Engineer: What surface does this nanobody cover on its target, the adaptor protein ClpS core domain-containing protein from Kutzneria?

Target: MTAFRVVAYNDLHSEDAVVADVLNRVCGLPLADAVALTRQINLAGQATVGLAETRADAEVIAARMIGFGLRPVIERNTP

Starting nanobody: DVQLVESGGGLVQPGGSLRLSCAASGFTFSSYSMGWFRQAPGKEREFIGAINGGISFKYYAISERGRFTISRDNSKNTLYLQMNSLRPEDTAVYYCAAIDPRTYNISDIDDVDYWGQGTLVTVSS

Backbone model:
Amino acid sequence: MTAFRVVAYNDLHSEDAVVADVLNRVCGLPLADAVALTRQINLAGQATVGLAETRADAEVIAARMIGFGLRPVIERNTP
Amino acid sequence: DVQLVESGGGLVQPGGSLRLSCAASGFTFSSYSMGWFRQAPGKEREFIGAINGGISFKYYAISERGRFTISRDNSKNTLYLQMNSLRPEDTAVYYCAAIDPRTYNISDIDDVDYWGQGTLVTVSS
Repeated sequence: MTAFRVVAYNDLHSEDAVVADVLNRVCGLPLADAVALTRQINLAGQATVGLAETRADAEVIAARMIGFGLRPVIERNTP
Repeated sequence: DVQLVESGGGLVQPGGSLRLSCAASGFTFSSYSMGWFRQAPGKEREFIGAINGGISFKYYAISERGRFTISRDNSKNTLYLQMNSLRPEDTAVYYCAAIDPRTYNISDIDDVDYWGQGTLVTVSS
């Protein structure tokens, strides 16, 4: 089972279009899902972007997101 | 020649589980992003989830929460889809997909480089 999740929080630094573009092009989500996830981040304050087996792999994705101005958090994916 | 061959489909009762496999050949499996799609009768092909090439980062369509698990075994050039708690609405042809990650989006159906032939999953009493 996948041990870590990468979570995007509403940080007010980025426009919705930029967030959706990063989720689509950098994280690889379908455009419709990237738009929907961006809305979820705005309404609920956060959304899980994806999963990684190790913290190191989660950190690679998080670092890419940070490079485009997002503020991800890595959380252990527990029951 | 590039080939993606899905297997493991079949008839299963509601609440059951099924594991699909996609055997890949003809390209450097570990460097490609791999994903699963499905197409129910009369509906458009829809994204289920994917694993990025090079690293083990995976993501799922928002509608696919907690019942499906994607994994890959690079030593066997095989992508897997574990499906649990199956419902009649999961009845569809399931497709394996591959894309060179340098072209950015496995999730865009028009950007997929290679498709498998599909394997039929029927969930019925």

Analyst: It covers a strand around target V49 to L51, neighbouring helices, and the G28 to P30 loop. Numbering is sequential along each chain, with no antibody scheme. All structures and outcomes here are computed, not measured.

Engineer: Does the binder substitution K58I enhance predicted affinity over the start?

Analyst: Yes, it does. In CDR2, K58 touches and hydrogen-bonds to target T2. Isoleucine gives that up but keeps the backbone bond to target L51. Binder I55 gains target V60, while binder S56 loses a hydrogen bond to target D57. These trades don't clearly explain the gain. This design becomes the template, the best so far, on which we build.

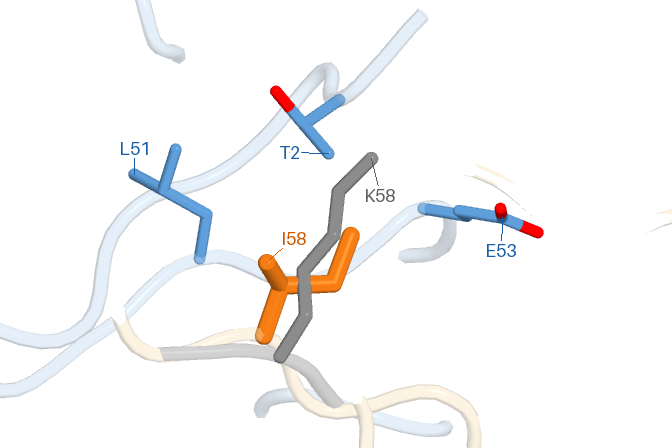
K58I beside target T2, L51 and E53, with the old side chain gray, the new one orange and target residues blue. Dashes in these pictures mark polar contacts in a single prediction; only those that persist from model to model count as bonds in the text.

Engineer: Should I expect I99A to boost binding?

Analyst: Yes, a boost is predicted, and A99 joins the template. Neither side chain at this CDR3 position makes lasting contact with the target, so any effect is presumably indirect, perhaps through how the loop settles.

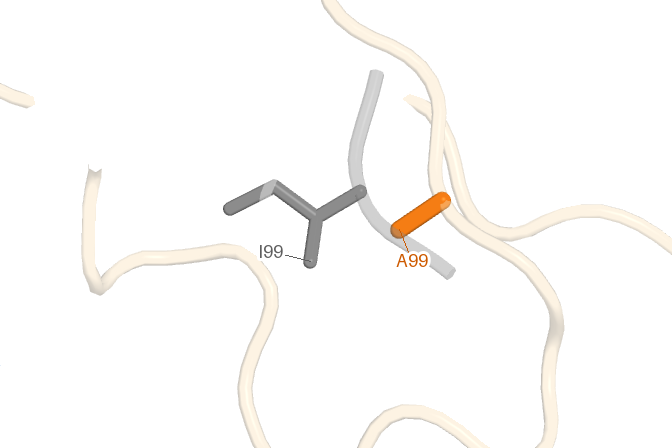
I99A, with no target residue near enough to draw.

Engineer: My colleague thinks F57Q binds more poorly than the template. Is that true?

Analyst: Yes, far more poorly in the prediction. F57 in CDR2 nestles against target V6, C27, V49, G50, L51 and I61. With glutamine, no reliable binding arrangement emerges. A polar amide probably suits this greasy patch badly.

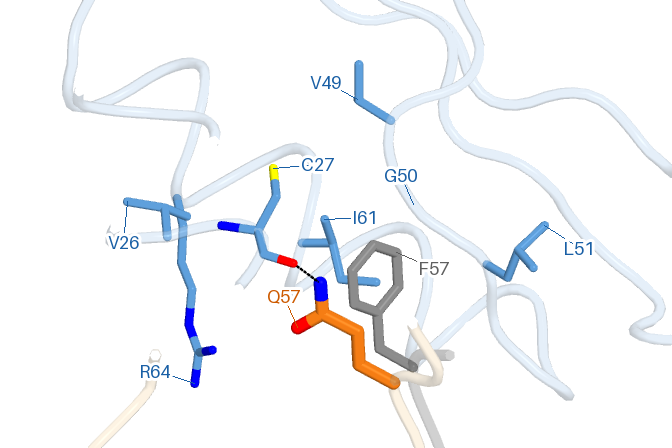
F57Q among target residues including C27, V49, L51 and I61.

Engineer: Does F57P show enhanced affinity?

Analyst: No, predicted affinity is greatly diminished, and the binder's placement is uncertain. Proline removes the aromatic ring and constrains the backbone, and either could matter.

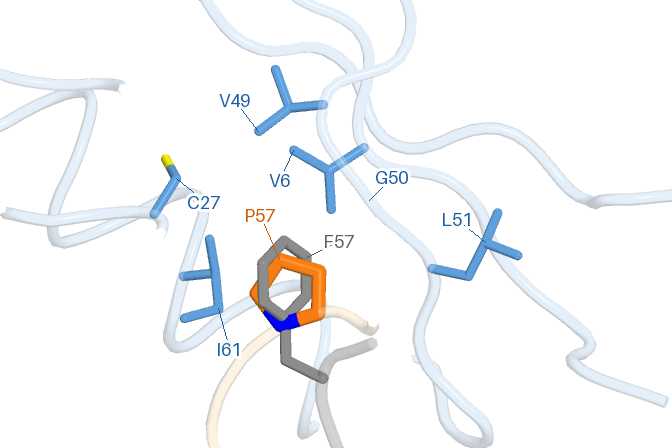
F57P laid onto the template's pose, near target V6, C27, V49 to L51 and I61.

Engineer: Should Y59P boost binding?

Analyst: No, expect a steep decline. Y59 in CDR2 rests on target G28 and L29, whereas the proline design finds no convincing fit. It may both uncover that loop and distort the binder's adjacent backbone pairing.

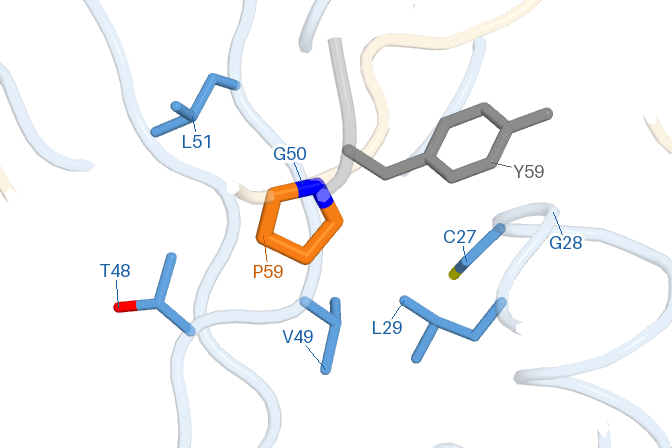
Y59P near target C27 to L29 and T48 to L51.

Engineer: My colleague suspects S107T weakens binding. Your opinion?

Analyst: The prediction agrees, by a wide margin. S107 in CDR3 hydrogen-bonds to the target G28 backbone and touches P30. Threonine keeps only the P30 contact, although binder S56 gains a backbone bond to target E53. The added methyl may keep the hydroxyl from lining up.

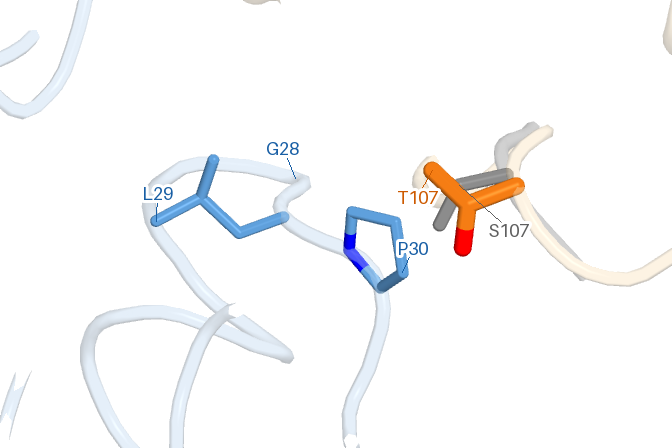
S107T beside target G28, L29 and P30.

Engineer: Does Y104V improve on the template's affinity?

Analyst: No, predicted affinity is comparable, so the template stands. Y104 in CDR3 only grazes target R25 and V26. Valine leans on R25, and binder Y59 gains target C27, without evident benefit.

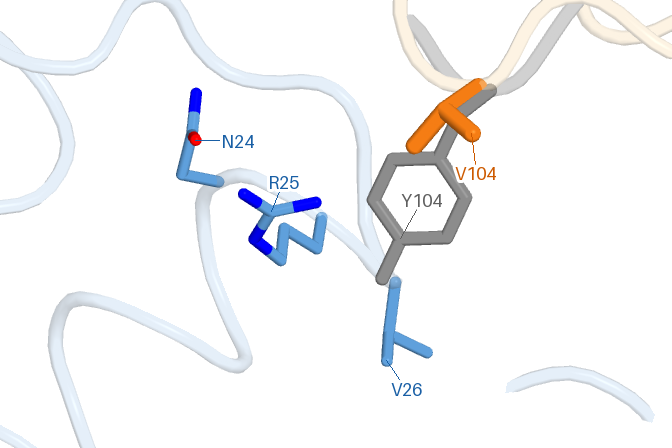
Y104V beside target N24, R25 and V26.

Engineer: Should I expect a boost from S107L?

Analyst: No, expect a large decline. Leucine touches target G28 but loses serine's hydrogen bond and its contact with target P30. Hydrocarbon bulk apparently cannot replace them.

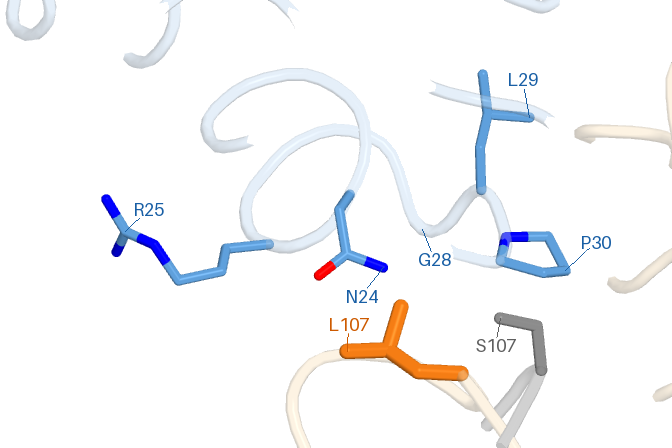
S107L near target N24, R25 and G28 to P30.

Engineer: Is F57V a poorer binder, as my colleague believes?

Analyst: Yes, it is predicted to be much poorer, with no dependable placement. Valine is hydrophobic but probably too short to span the patch that phenylalanine covers.

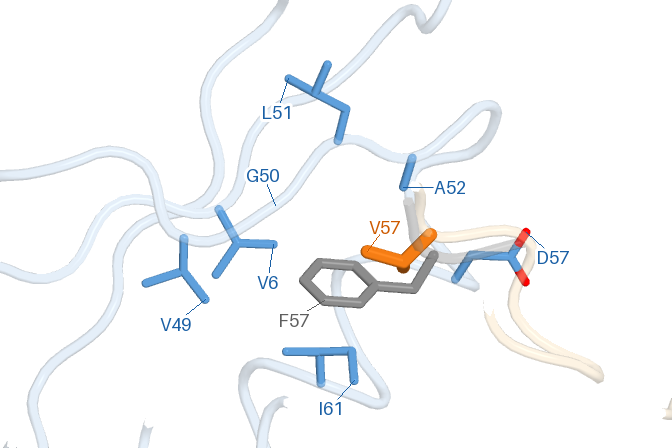
F57V among target residues including V6, V49, L51 and I61.

Engineer: Is affinity enhanced with S107D?

Analyst: No, computed affinity drops sharply. Aspartate retains contact with target P30 but loses the G28 bond. Unlike serine, a carboxylate cannot donate a hydrogen bond to a backbone carbonyl, which may explain this.

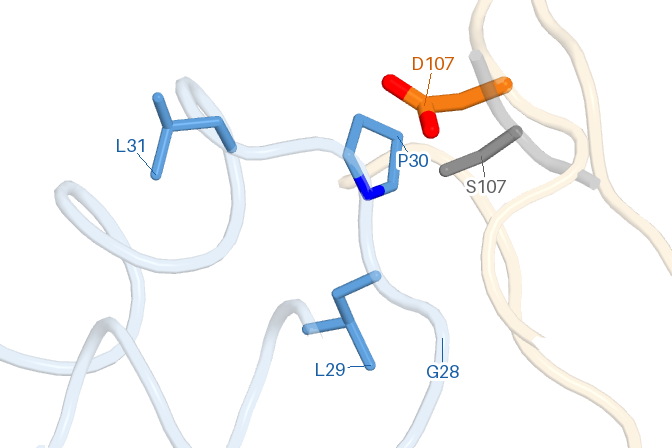
S107D beside target G28 to L31.

Engineer: Would F57H boost binding?

Analyst: No, expect a major decline. Of phenylalanine's target partners, histidine keeps only C27 and I61. Elsewhere, binder Y60 gains target L51 and binder Y104 bonds to target R64, while binder I55, Y59 and R65 lose target I61, L29 and V49, respectively. The smaller, more polar ring seems to unsettle the wider interface.

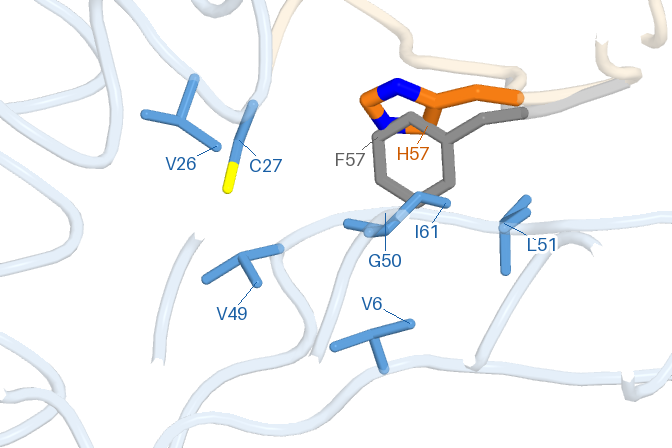
F57H among target residues including V6, C27, V49 and I61.

Engineer: My colleague expects S56Y to bind less well. Do you?

Analyst: Yes, far less well by prediction. S56 in CDR2 touches target E53 and bonds through its backbone to target D57. Tyrosine still touches E53, but the backbone bond switches to that residue, and binder I58 gains target T2. The bulky ring may pull the loop away from D57.

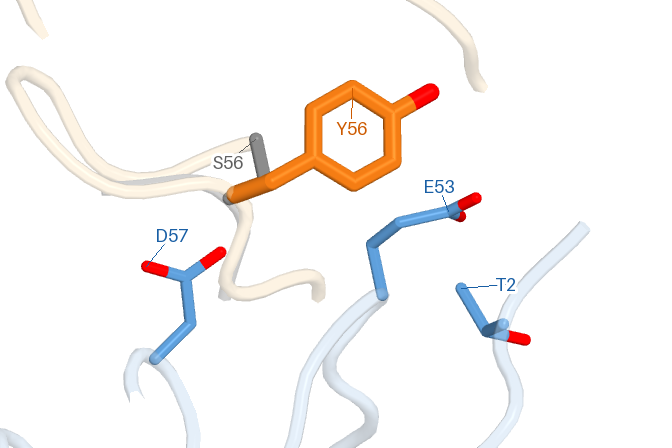
S56Y beside target T2, E53 and D57.

Engineer: Does S107K enhance affinity?

Analyst: No, modelled affinity is much diminished. Lysine reaches across target N24, G28, L29 and P30, yet lacks the G28 hydrogen bond. Binder S56 and N105 also lose their bonds to target D57 and N24. Broader contact apparently does not compensate.

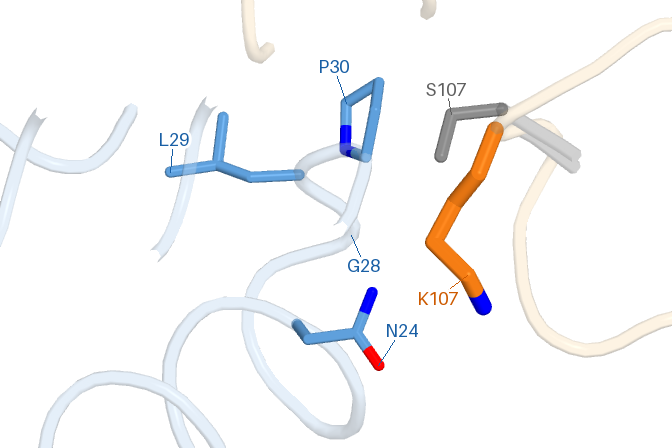
S107K beside target N24 and G28 to P30.

Engineer: Should I expect I58D to help binding?

Analyst: No, expect a severe decline. I58 pairs its backbone with target L51, whereas the aspartate design cannot be placed with confidence. Aspartate favors strand geometry poorly, and its charge may be unwelcome near target E53.

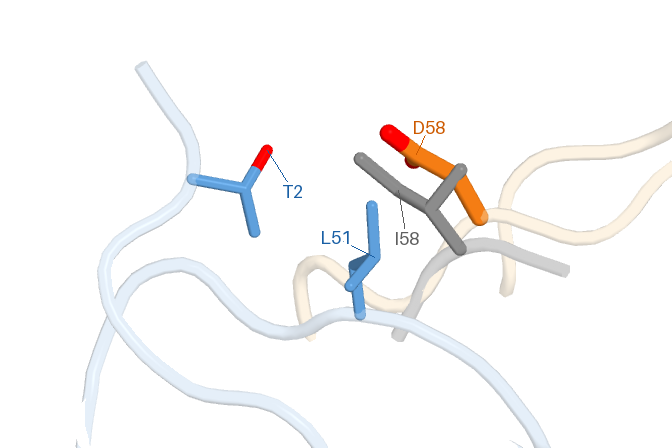
I58D beside target T2 and L51.

Engineer: Is it true, as my colleague thinks, that I55R weakens binding?

Analyst: Yes, the predicted loss is large. I55 in CDR2 lies against helical target residues D57, V60 and I61. Arginine keeps only V60 and brings positive charge close to target R64, so lost packing and repulsion are both plausible causes.

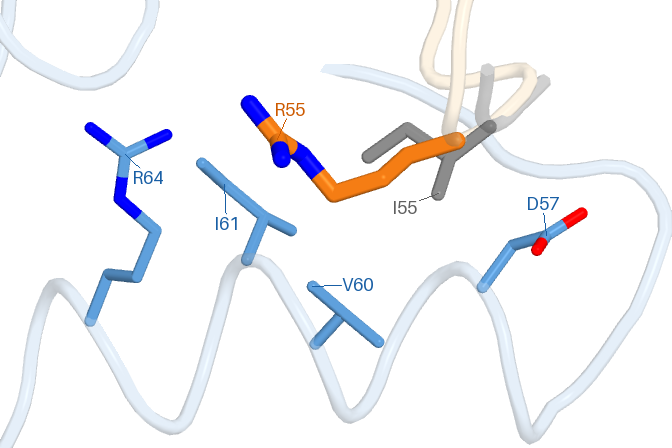
I55R beside target D57, V60, I61 and R64.

Engineer: Does N105L show enhanced affinity?

Analyst: No, it is predicted to be comparable, and the template stays. N105 in CDR3 bonds to the target N24 backbone and touches G28. Leucine keeps G28 and trades the bond for contact with target V26, while binder R65 gains target L37. The changes may balance.

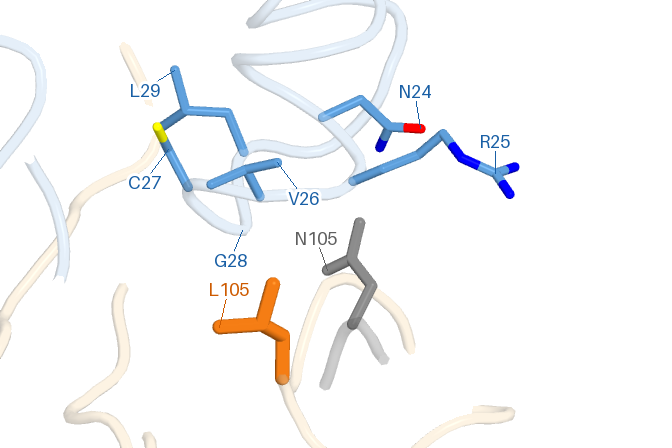
N105L beside target N24 to L29.

Engineer: Should D111A boost binding?

Analyst: No, expect essentially no change, so it is not carried forward. Neither aspartate nor alanine at this CDR3 position consistently reaches the target.

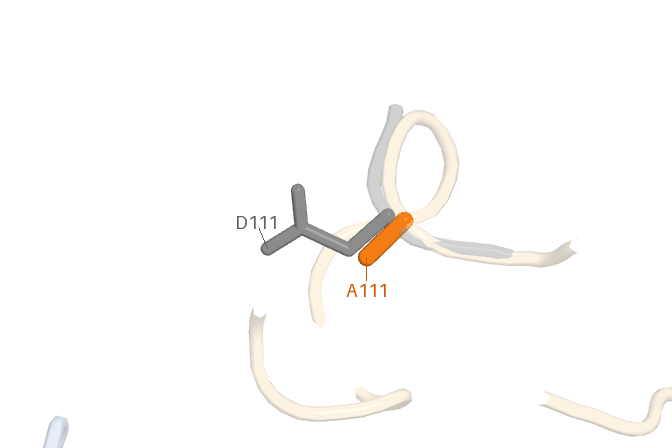
D111A, with no target residue close enough to show.

Engineer: My colleague thinks Y104T binds more poorly. Is that so?

Analyst: No, predicted binding is comparable, and the template is unchanged. Threonine loses tyrosine's faint brush with target R25 and V26, which suggests that it contributes little.

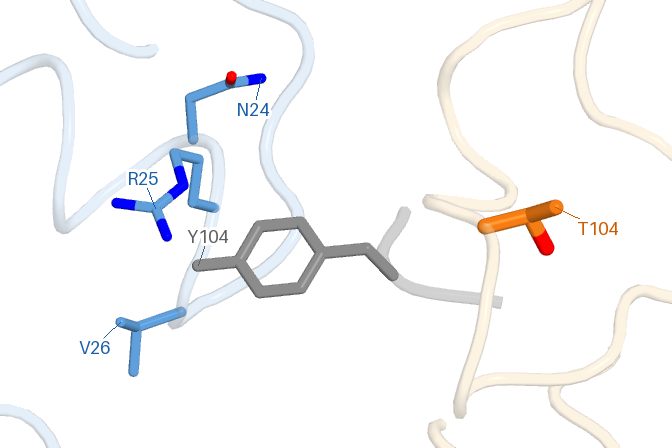
Y104T near target N24, R25 and V26.

Engineer: Does I58K enhance affinity over the template?

Analyst: Yes, predicted affinity is enhanced, making this the new template. Lysine keeps the backbone bond to target L51, rests against that residue, and again touches and hydrogen-bonds to target T2. Binder S56 gains bonds to target D57 and the E53 backbone, while binder F57 loses L51. The added bonds may help, but the opposite substitution is also favored when the binder has I99. That could reflect the different background or variability in the predictions.

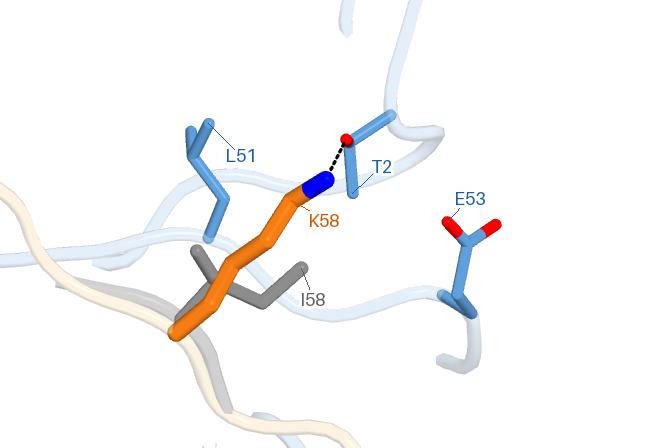
I58K beside target T2, L51 and E53.

Engineer: Which design is best overall?

Analyst: That one, whose only net substitution is I99A: DVQLVESGGGLVQPGGSLRLSCAASGFTFSSYSMGWFRQAPGKEREFIGAINGGISFKYYAISERGRFTISRDNSKNTLYLQMNSLRPEDTAVYYCAAADPRTYNISDIDDVDYWGQGTLVTVSS

It is predicted to bind far better than the start, with moderate confidence in its interface.

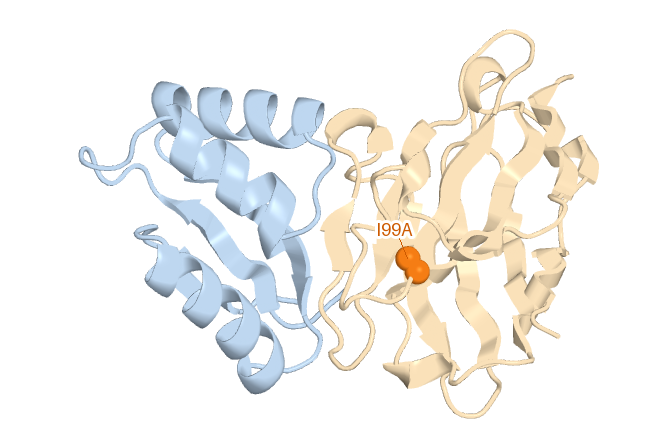
The final complex, with the target pale blue, the binder pale orange and the I99A side chain as orange spheres.

Engineer: So what does this target want from a binder?

Analyst: The predictions favor hydrophobic packing from CDR2, flanked by well-placed hydrogen bonds. On the binder, that means phenylalanine at 57 for the greasy patch, isoleucine at 55 against the helix, and small serines at 56 and 107, bonding to target D57 and G28. Binder position 58 pairs with target L51 as either lysine or isoleucine, and Y59 covers the target loop, though its only comparison is proline. Framework residues F47, I62 and R65 add contacts whose importance is untested.

Away from the contacts, alanine is favored over isoleucine at 99, while 104, 105 and 111 tolerate the substitutions tried. The predictions argue against smaller or polar residues at 57, proline at 57 or 59, arginine at 55, aspartate at 58, tyrosine at 56, and anything tried at 107 larger than serine, even threonine.